# Nanobody mutations against Partner of bursicon

The target is Partner of bursicon from Gamasina.

Target sequence: MAHSNALVRAAFLIALSTLTWLGVEGNFLNEPFALEQSCRSIQTKIHIGREENDDFGNPLRNCEGTVEVTKCEGTCSSHVQPSLSAPHGFHKECNCCRESQMEPRVVLLDQCYDANGERLMGPLGSMELQLRVPQGCTCLPCSF

Starting nanobody, numbered sequentially: EVQLVESGGGLVQAGGSLRLSCVASGITIRGRPMAWYRQPPGNERDWVATILGSKTYYADSVKGRFTVSRDNAKNTLYLQMNSLEPEDTATYYCWDDRRDIWGQGTLVTVSS

In silico complex, binder last:
Amino acid sequence: MAHSNALVRAAFLIALSTLTWLGVEGNFLNEPFALEQSCRSIQTKIHIGREENDDFGNPLRNCEGTVEVTKCEGTCSSHVQPSLSAPHGFHKECNCCRESQMEPRVVLLDQCYDANGERLMGPLGSMELQLRVPQGCTCLPCSF
Amino acid sequence: EVQLVESGGGLVQAGGSLRLSCVASGITIRGRPMAWYRQPPGNERDWVATILGSKTYYADSVKGRFTVSRDNAKNTLYLQMNSLEPEDTATYYCWDDRRDIWGQGTLVTVSS
Repeated sequence: MAHSNALVRAAFLIALSTLTWLGVEGNFLNEPFALEQSCRSIQTKIHIGREENDDFGNPLRNCEGTVEVTKCEGTCSSHVQPSLSAPHGFHKECNCCRESQMEPRVVLLDQCYDANGERLMGPLGSMELQLRVPQGCTCLPCSF
Repeated sequence: EVQLVESGGGLVQAGGSLRLSCVASGITIRGRPMAWYRQPPGNERDWVATILGSKTYYADSVKGRFTVSRDNAKNTLYLQMNSLEPEDTATYYCWDDRRDIWGQGTLVTVSS
């Protein structure tokens, strides 16, 4: 690598110091990249619960757990500009950091309690749930 | 002094039926989470069926053939086993979730 990060940084800093050093520290080059999208998928933990009732609506058990899921997080570009041909005189483009697709994910709630609040230990001591989680994250038009 | 005593096991031909009983003493079984498990020869104990309140739950391997129920007046849990297969051969155990107490087991042998 003839242009390692050290060499690029040295030339980078030298150019900054020779042009407009006074009080400008790294901001000169960070601002163009601050306008770029930063949408990504991350793994996170959420705490969820589910109540199971009988056919008459009486509580049978409550299950809860902390589960690892994927979420989309970040920023996306948007703009509004005048347009004589657009409704209301403006063309708007608004993008959201969102899923390109959703996928089913089976998660386990590993703490179940009966209607009296006592811990259940057997097969009813845990509950499988299917969640829909993001598969891939990208900037796409926001939906209504 | 909580006890669970299973009975009703025995030898039965494939396609036959048996009803297992689990008589509880020292606890009142009304509404309690209770289960049946089975241990095939040389294998680990497998879950069979659970009753919680009025709702019943079954392992896939026994669904439609086995029925768990209880008689609160007799303080007894039942397992009705129909259409028995040789794979159902096991020692069957009654289990009380609340106290984590097991019975001694009753042997069911299904001959081909």

Every structure and binding effect described here is a computed prediction, not a measurement.

## S54T and Y57F

The variant with S54T and Y57F scores about level with the starting design, which remains the current lead. In the binder's CDR2 loop, S54 only grazes target D54, and T54 makes no lasting contact. Binder Y57 hydrogen-bonds to target E52 and lies against both E52 and L124. Phenylalanine lacks the hydroxyl and keeps only the L124 contact, suggesting that the hydrogen bond is dispensable here.

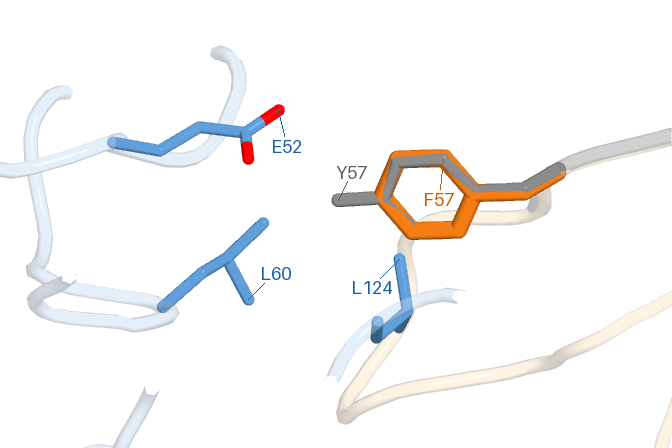
Y57F near target E52, L60 and L124, with the old side chain gray, the new one orange and target residues blue. Only one of the repeated predictions is pictured each time, with dashes for its possible hydrogen bonds; only those that persist from model to model count as bonds in the text.

## L52A and Y57V

With L52A and Y57V, the nanobody is predicted to bind worse than the current lead. Binder L52, also in CDR2, rests against target L60 and L124. Shortening it along with Y57 may leave these leucines poorly covered, although the variant has no reliable modelled pose to confirm this.

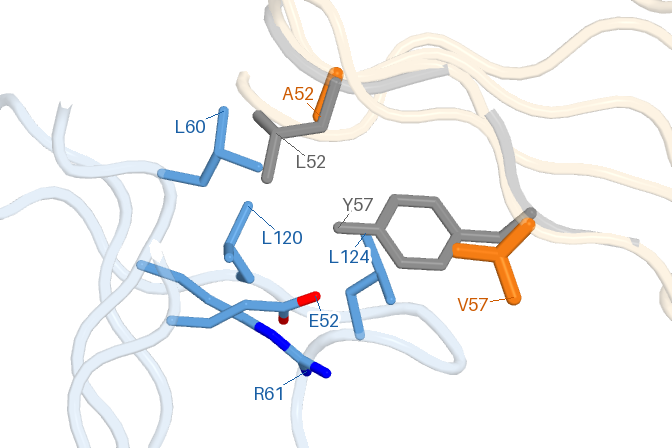
L52A and Y57V overlaid on the lead's pose, near target E52, L60 and L124.

## L52R, Y57R and W95F

Combining L52R, Y57R and W95F gives a variant that scores below the current lead. Binder W95, in CDR3, contacts target M121 and G122, and phenylalanine offers a smaller ring. The arginines bring charge to positions facing target leucines. Either change could be costly, but the new contacts are uncertain.

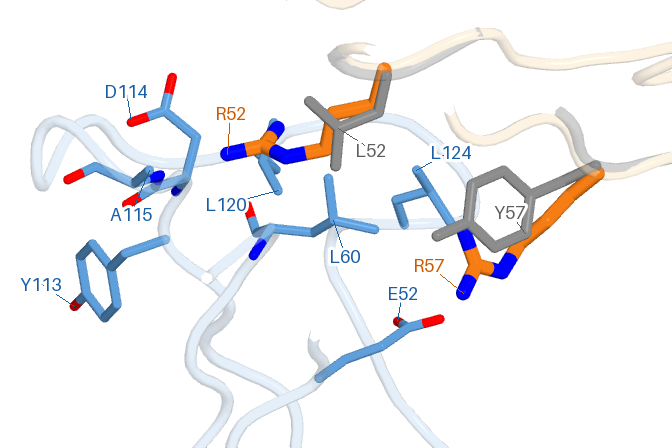
L52R and Y57R overlaid on the lead's pose, near target E52, L60, D114 and L124.

## P33A and D97M

Predicted binding is worse after P33A and D97M. In the current lead, CDR1 residue P33 and CDR3 residue D97 both touch target L120. D97 also contacts target M121 and hydrogen-bonds to the backbone of M121 and G122. The variant cannot be placed reliably; alanine may cover less of L120, or the longer methionine may fit poorly.

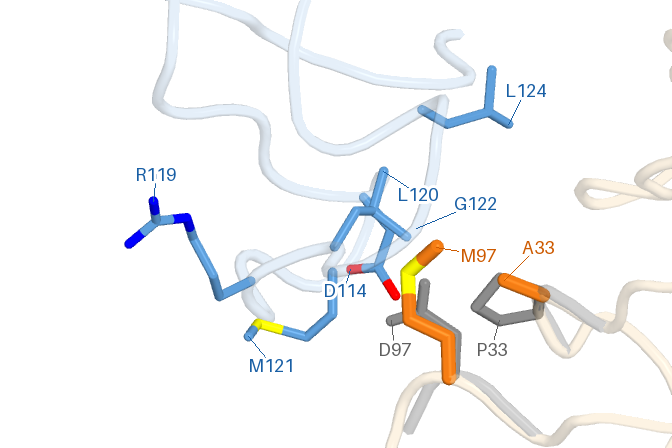
D97M and P33A overlaid on the lead's pose, near target L120, M121 and G122.

## S54G, K55G and D97F

The S54G, K55G and D97F variant scores below the current lead. Glycine removes the side chain with which binder K55 forms a salt bridge to target E52 and touches L60. Two glycines could also loosen CDR2, while F97 could crowd the target backbone. Without a dependable pose, these remain possibilities.

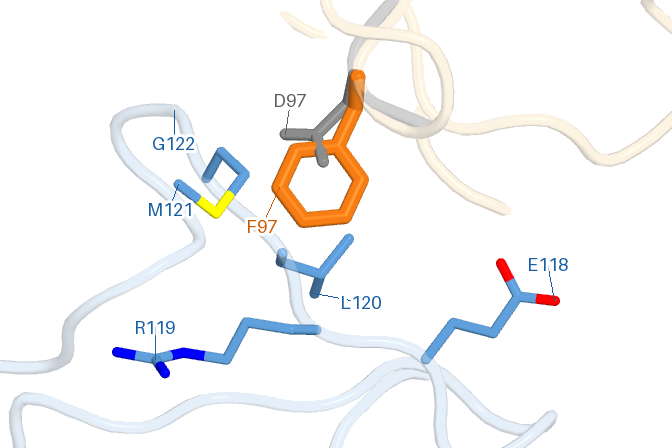
D97F overlaid on the lead's pose, near target L120, M121 and G122.

## P33M, T50V and K55W

Together, P33M, T50V and K55W make predicted binding worse. In the current lead, CDR2 residue T50 meets target L124, and valine is similar in size but lacks the hydroxyl. The other mutations add bulk and remove the lysine's charge. The variant's placement is unresolved, and no single mutation can be blamed.

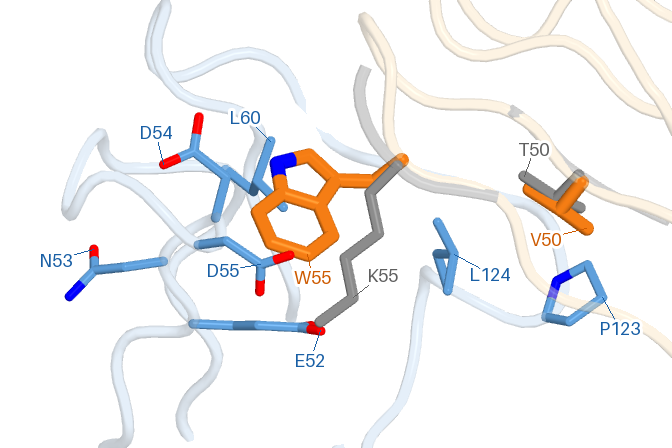
K55W and T50V overlaid on the lead's pose, near target E52, L60 and L124.

## P33Y, L52Y and R98Y

A variant carrying P33Y, L52Y and R98Y scores below the current lead. Binder R98, in CDR3, forms salt bridges with target D114 and E118, which neutral tyrosine cannot replace. That loss, or a large ring at binder position 33 beside target L120, could be responsible. No trustworthy pose shows where the tyrosines sit.

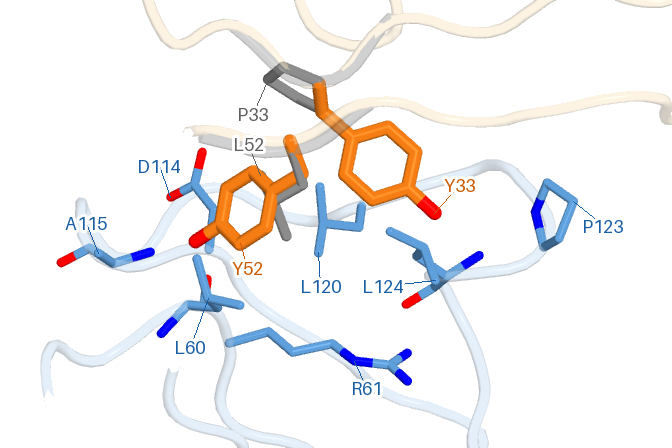
L52Y and P33Y overlaid on the lead's pose, near target L60, L120 and L124.

## P33L and Y57F

Pairing P33L with Y57F is predicted to give worse binding than the current lead. The new contacts are unknown, but Y57F makes little difference alongside S54T, so P33L is the likelier cause. The compact proline may suit the space beside target L120 or help hold CDR1 in shape.

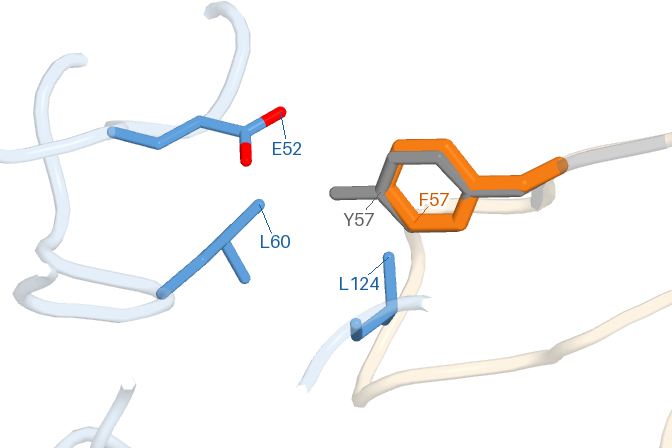
Y57F overlaid on the lead's pose, near target E52, L60 and L124.

## L52I, Y57I and R98K

With L52I, Y57I and R98K, the design scores below the current lead. Its pose is uncertain, but retaining hydrophobicity and charge appears insufficient. Isoleucine branches close to the backbone and may fit less well against target L60 and L124, while lysine may span target D114 and E118 less readily than arginine's broad guanidinium group.

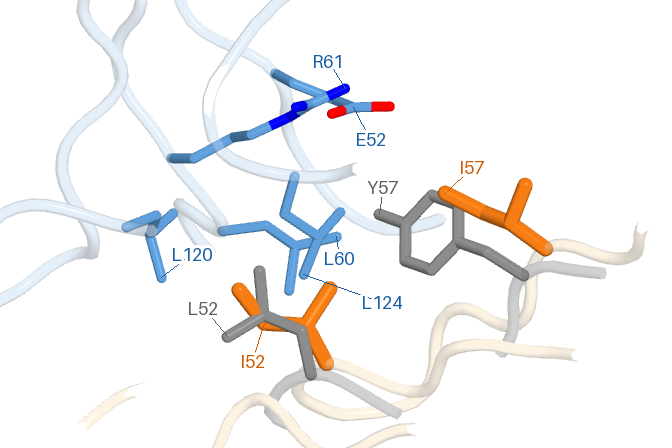
L52I and Y57I near target E52, L60 and L124.

## P33T, Y57M and D97F

The P33T, Y57M and D97F variant is predicted to bind worse than the current lead. It replaces the proline beside target L120, removes the aromatic ring against target L124 and adds bulk near target M121. The model settles on no clear arrangement, so contacts cannot separate these effects.

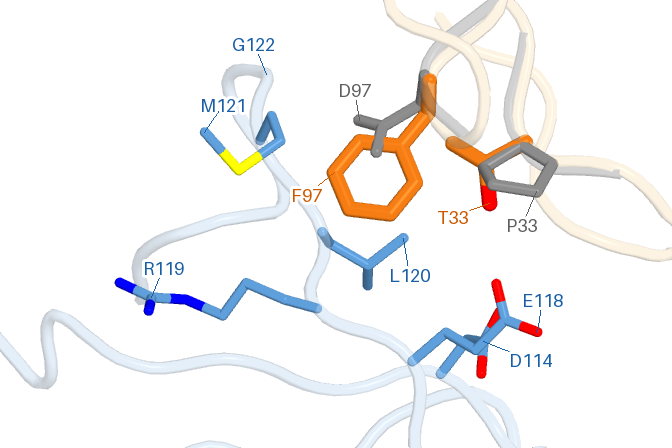
D97F and P33T overlaid on the lead's pose, near target L120, M121 and G122.

## S54A and D97I

Introducing S54A and D97I yields a variant that scores below the current lead. Binder S54 has very little contact to lose, which points tentatively to D97I. A branched hydrophobic side chain may sit badly against the backbone of target M121 and G122, though its actual placement is unresolved.

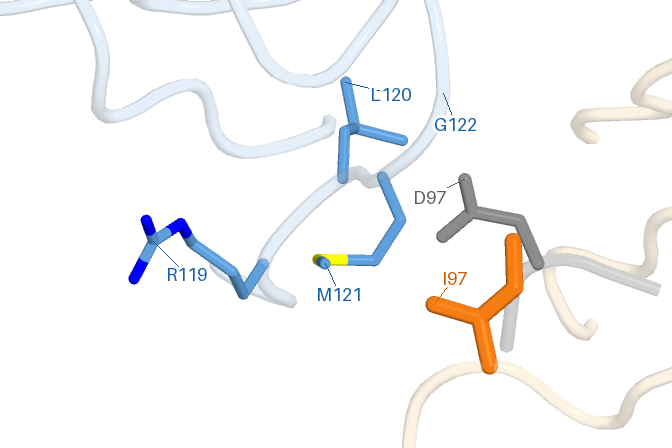
D97I near target R119, L120, M121 and G122.

## D97Y, R98K and R99T

The CDR3 mutations D97Y, R98K and R99T worsen predicted binding. Binder R99 has no persistent target contact in the current lead, so bulk at position 97 or altered pairing with target D114 and E118 seems a likelier explanation. No reliable pose distinguishes the two.

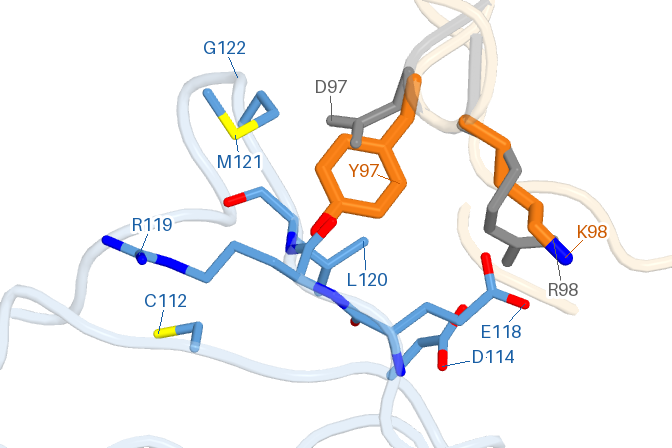
D97Y and R98K overlaid on the lead's pose, near target D114, E118 and M121.

## T50A, L52Y and R99L

The variant with T50A, L52Y and R99L scores above the current lead and replaces it, carrying all three mutations forward. Binder Y52 retains the contacts with target L60 and L124, reaches D114 and hydrogen-bonds to the L60 backbone. Binder A50 touches target P123, whereas T50 touched L124. Like the arginine before it, binder L99 makes no lasting contact.

Elsewhere, binder K55 loses its salt bridge to target E52, binder D97 its hydrogen bond to target G122, and binder R98 its close packing against target E118. The broader reach of Y52 may outweigh these losses, perhaps with A50 making room. However, L52Y also appears in a lower-scoring variant with P33Y and R98Y, and its own contribution is not isolated.

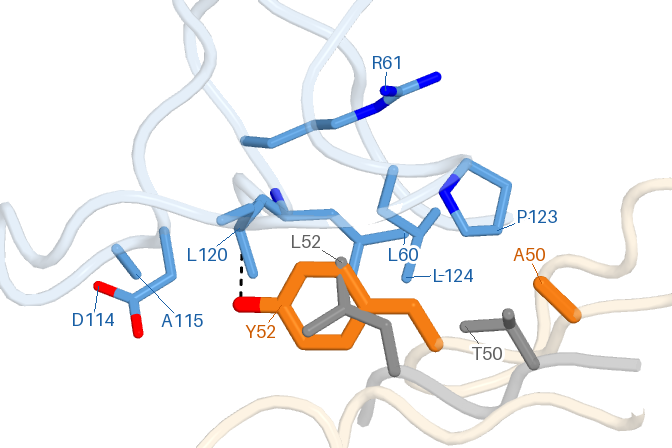
L52Y and T50A near target L60, D114, P123 and L124.

## Y52R, G53S and D97S

Adding Y52R, G53S and D97S produces far worse predicted binding than the current lead. Arginine replaces the ring lying against target L60 and L124 with a flexible, charged chain, a plausible cause. The serines replace binder G53, which skims target L60, and D97, which hydrogen-bonds to target M121. With the pose uncertain, their roles are unclear.

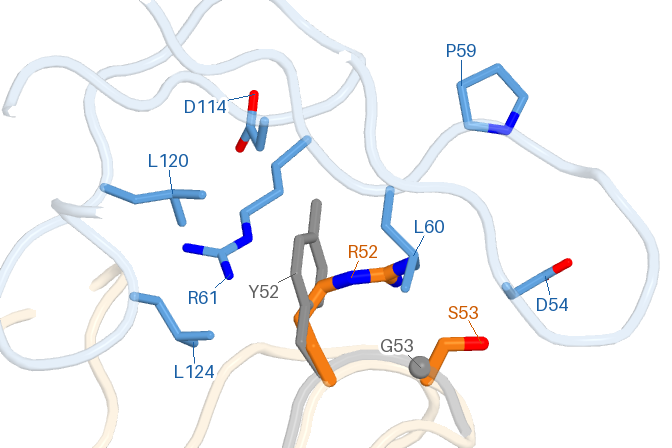
Y52R and G53S overlaid on the lead's pose, near target L60, D114 and L124.

## Y52W, K55Q and Y57E

With Y52W, K55Q and Y57E, the nanobody scores far below the current lead. Binder K55 forms a salt bridge with target D55 in that lead, and glutamine removes the necessary charge. Y57E introduces an acid where the binder faces target E52, and tryptophan may be too large at binder position 52. These explanations are inferred, as the variant cannot be positioned reliably.

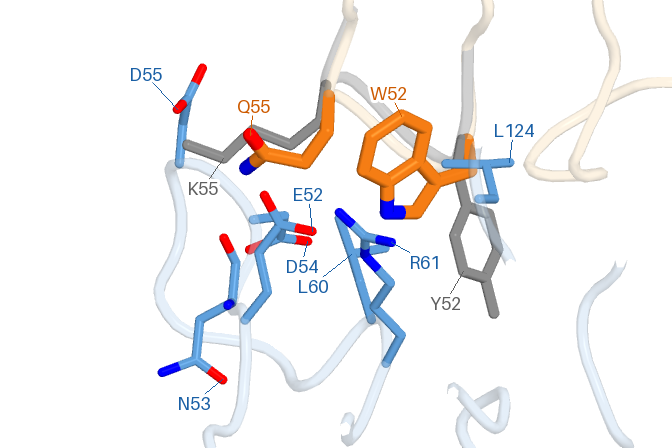
Y52W and K55Q overlaid on the lead's pose, near target E52, D55 and L60.

## Y52W and Y57H

The Y52W and Y57H variant is predicted to bind far worse than the current lead. Both binder positions remain aromatic, yet no convincing pose emerges. Tryptophan may not match tyrosine's fit against target L60, and the smaller, more polar histidine may cover target L124 less well.

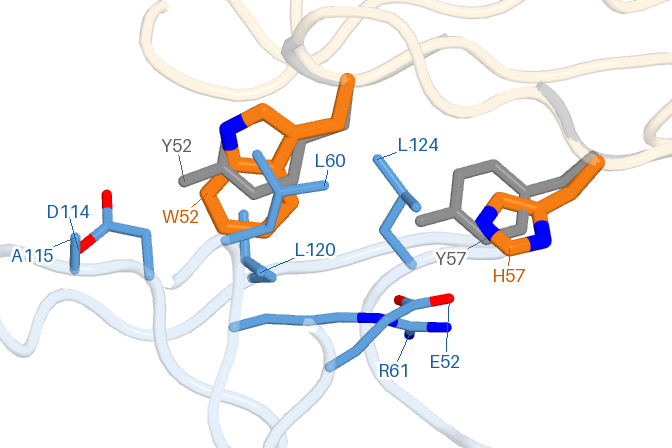
Y52W and Y57H overlaid on the lead's pose, near target E52, L60 and L124.

## G53Y and D97G

Combining G53Y and D97G gives a variant that scores far above the current lead and takes its place. Binder Y53 lies against target L60, which glycine only brushed. Binder G97 gives up the aspartate's packing and its hydrogen bond to target M121, retaining just a faint contact there.

New contacts form between binder Y52 and target L120, binder Y57 and target R61, and binder W95 and target P123, while Y52 loses its hydrogen bond to the target backbone. The added ring and the room freed in CDR3 may let the aromatic residues settle more closely, but neither mutation is tested alone.

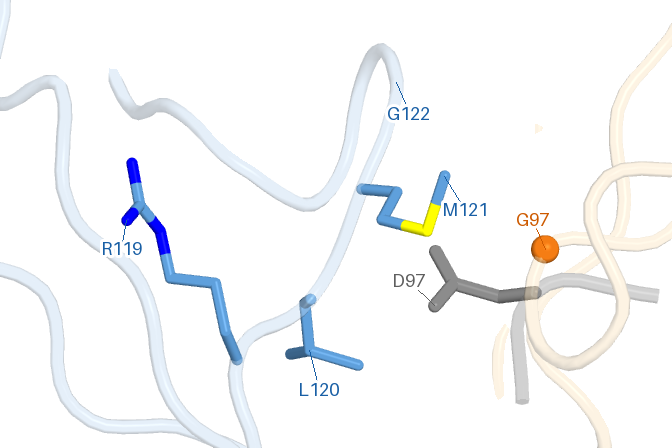
D97G near target R119, L120, M121 and G122.

## T50A, L52Y, G53Y, D97G and R99L together

The best design overall carries these five mutations and is predicted to bind far better than the start, with moderate confidence in its modelled interface.

Final sequence: EVQLVESGGGLVQAGGSLRLSCVASGITIRGRPMAWYRQPPGNERDWVAAIYYSKTYYADSVKGRFTVSRDNAKNTLYLQMNSLEPEDTATYYCWDGRLDIWGQGTLVTVSS

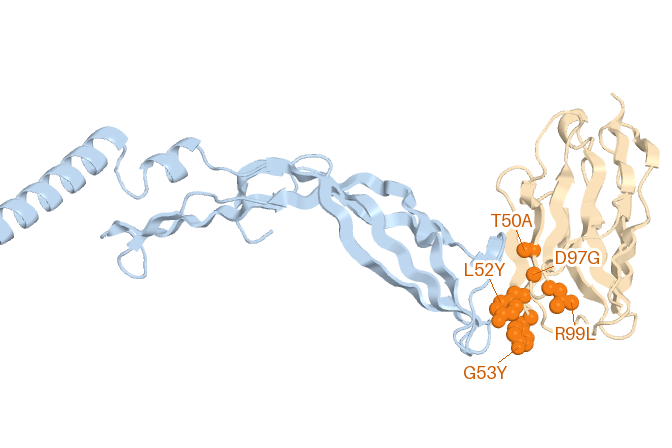
The final complex, with the target pale blue, the binder pale orange and side chains that differ from the start as orange spheres.

The predictions favor aromatic coverage of the target's hydrophobic surface. In CDR2, tyrosines at 52, 53 and 57 collectively cover target L60, L120 and L124, with binder K55 also against L60 and Y57 hydrogen-bonded to target E52. Binder W95 spans target M121, G122 and P123, while the binder's small A50 and framework residues Y37 and W47 also meet P123. Arginine at binder position 98 complements acidic target D114 and E118. Position 97 does not need its hydrogen bonds, and glycine is favored there when paired with Y53.

The cautions are tentative because every variant combines mutations. On the binder, the predictions favor keeping P33, K55 and R98, avoiding bulky side chains at 97, and avoiding arginine or tryptophan at 52. At position 57 they favor tyrosine, or possibly phenylalanine, over aliphatic side chains, charged ones or histidine.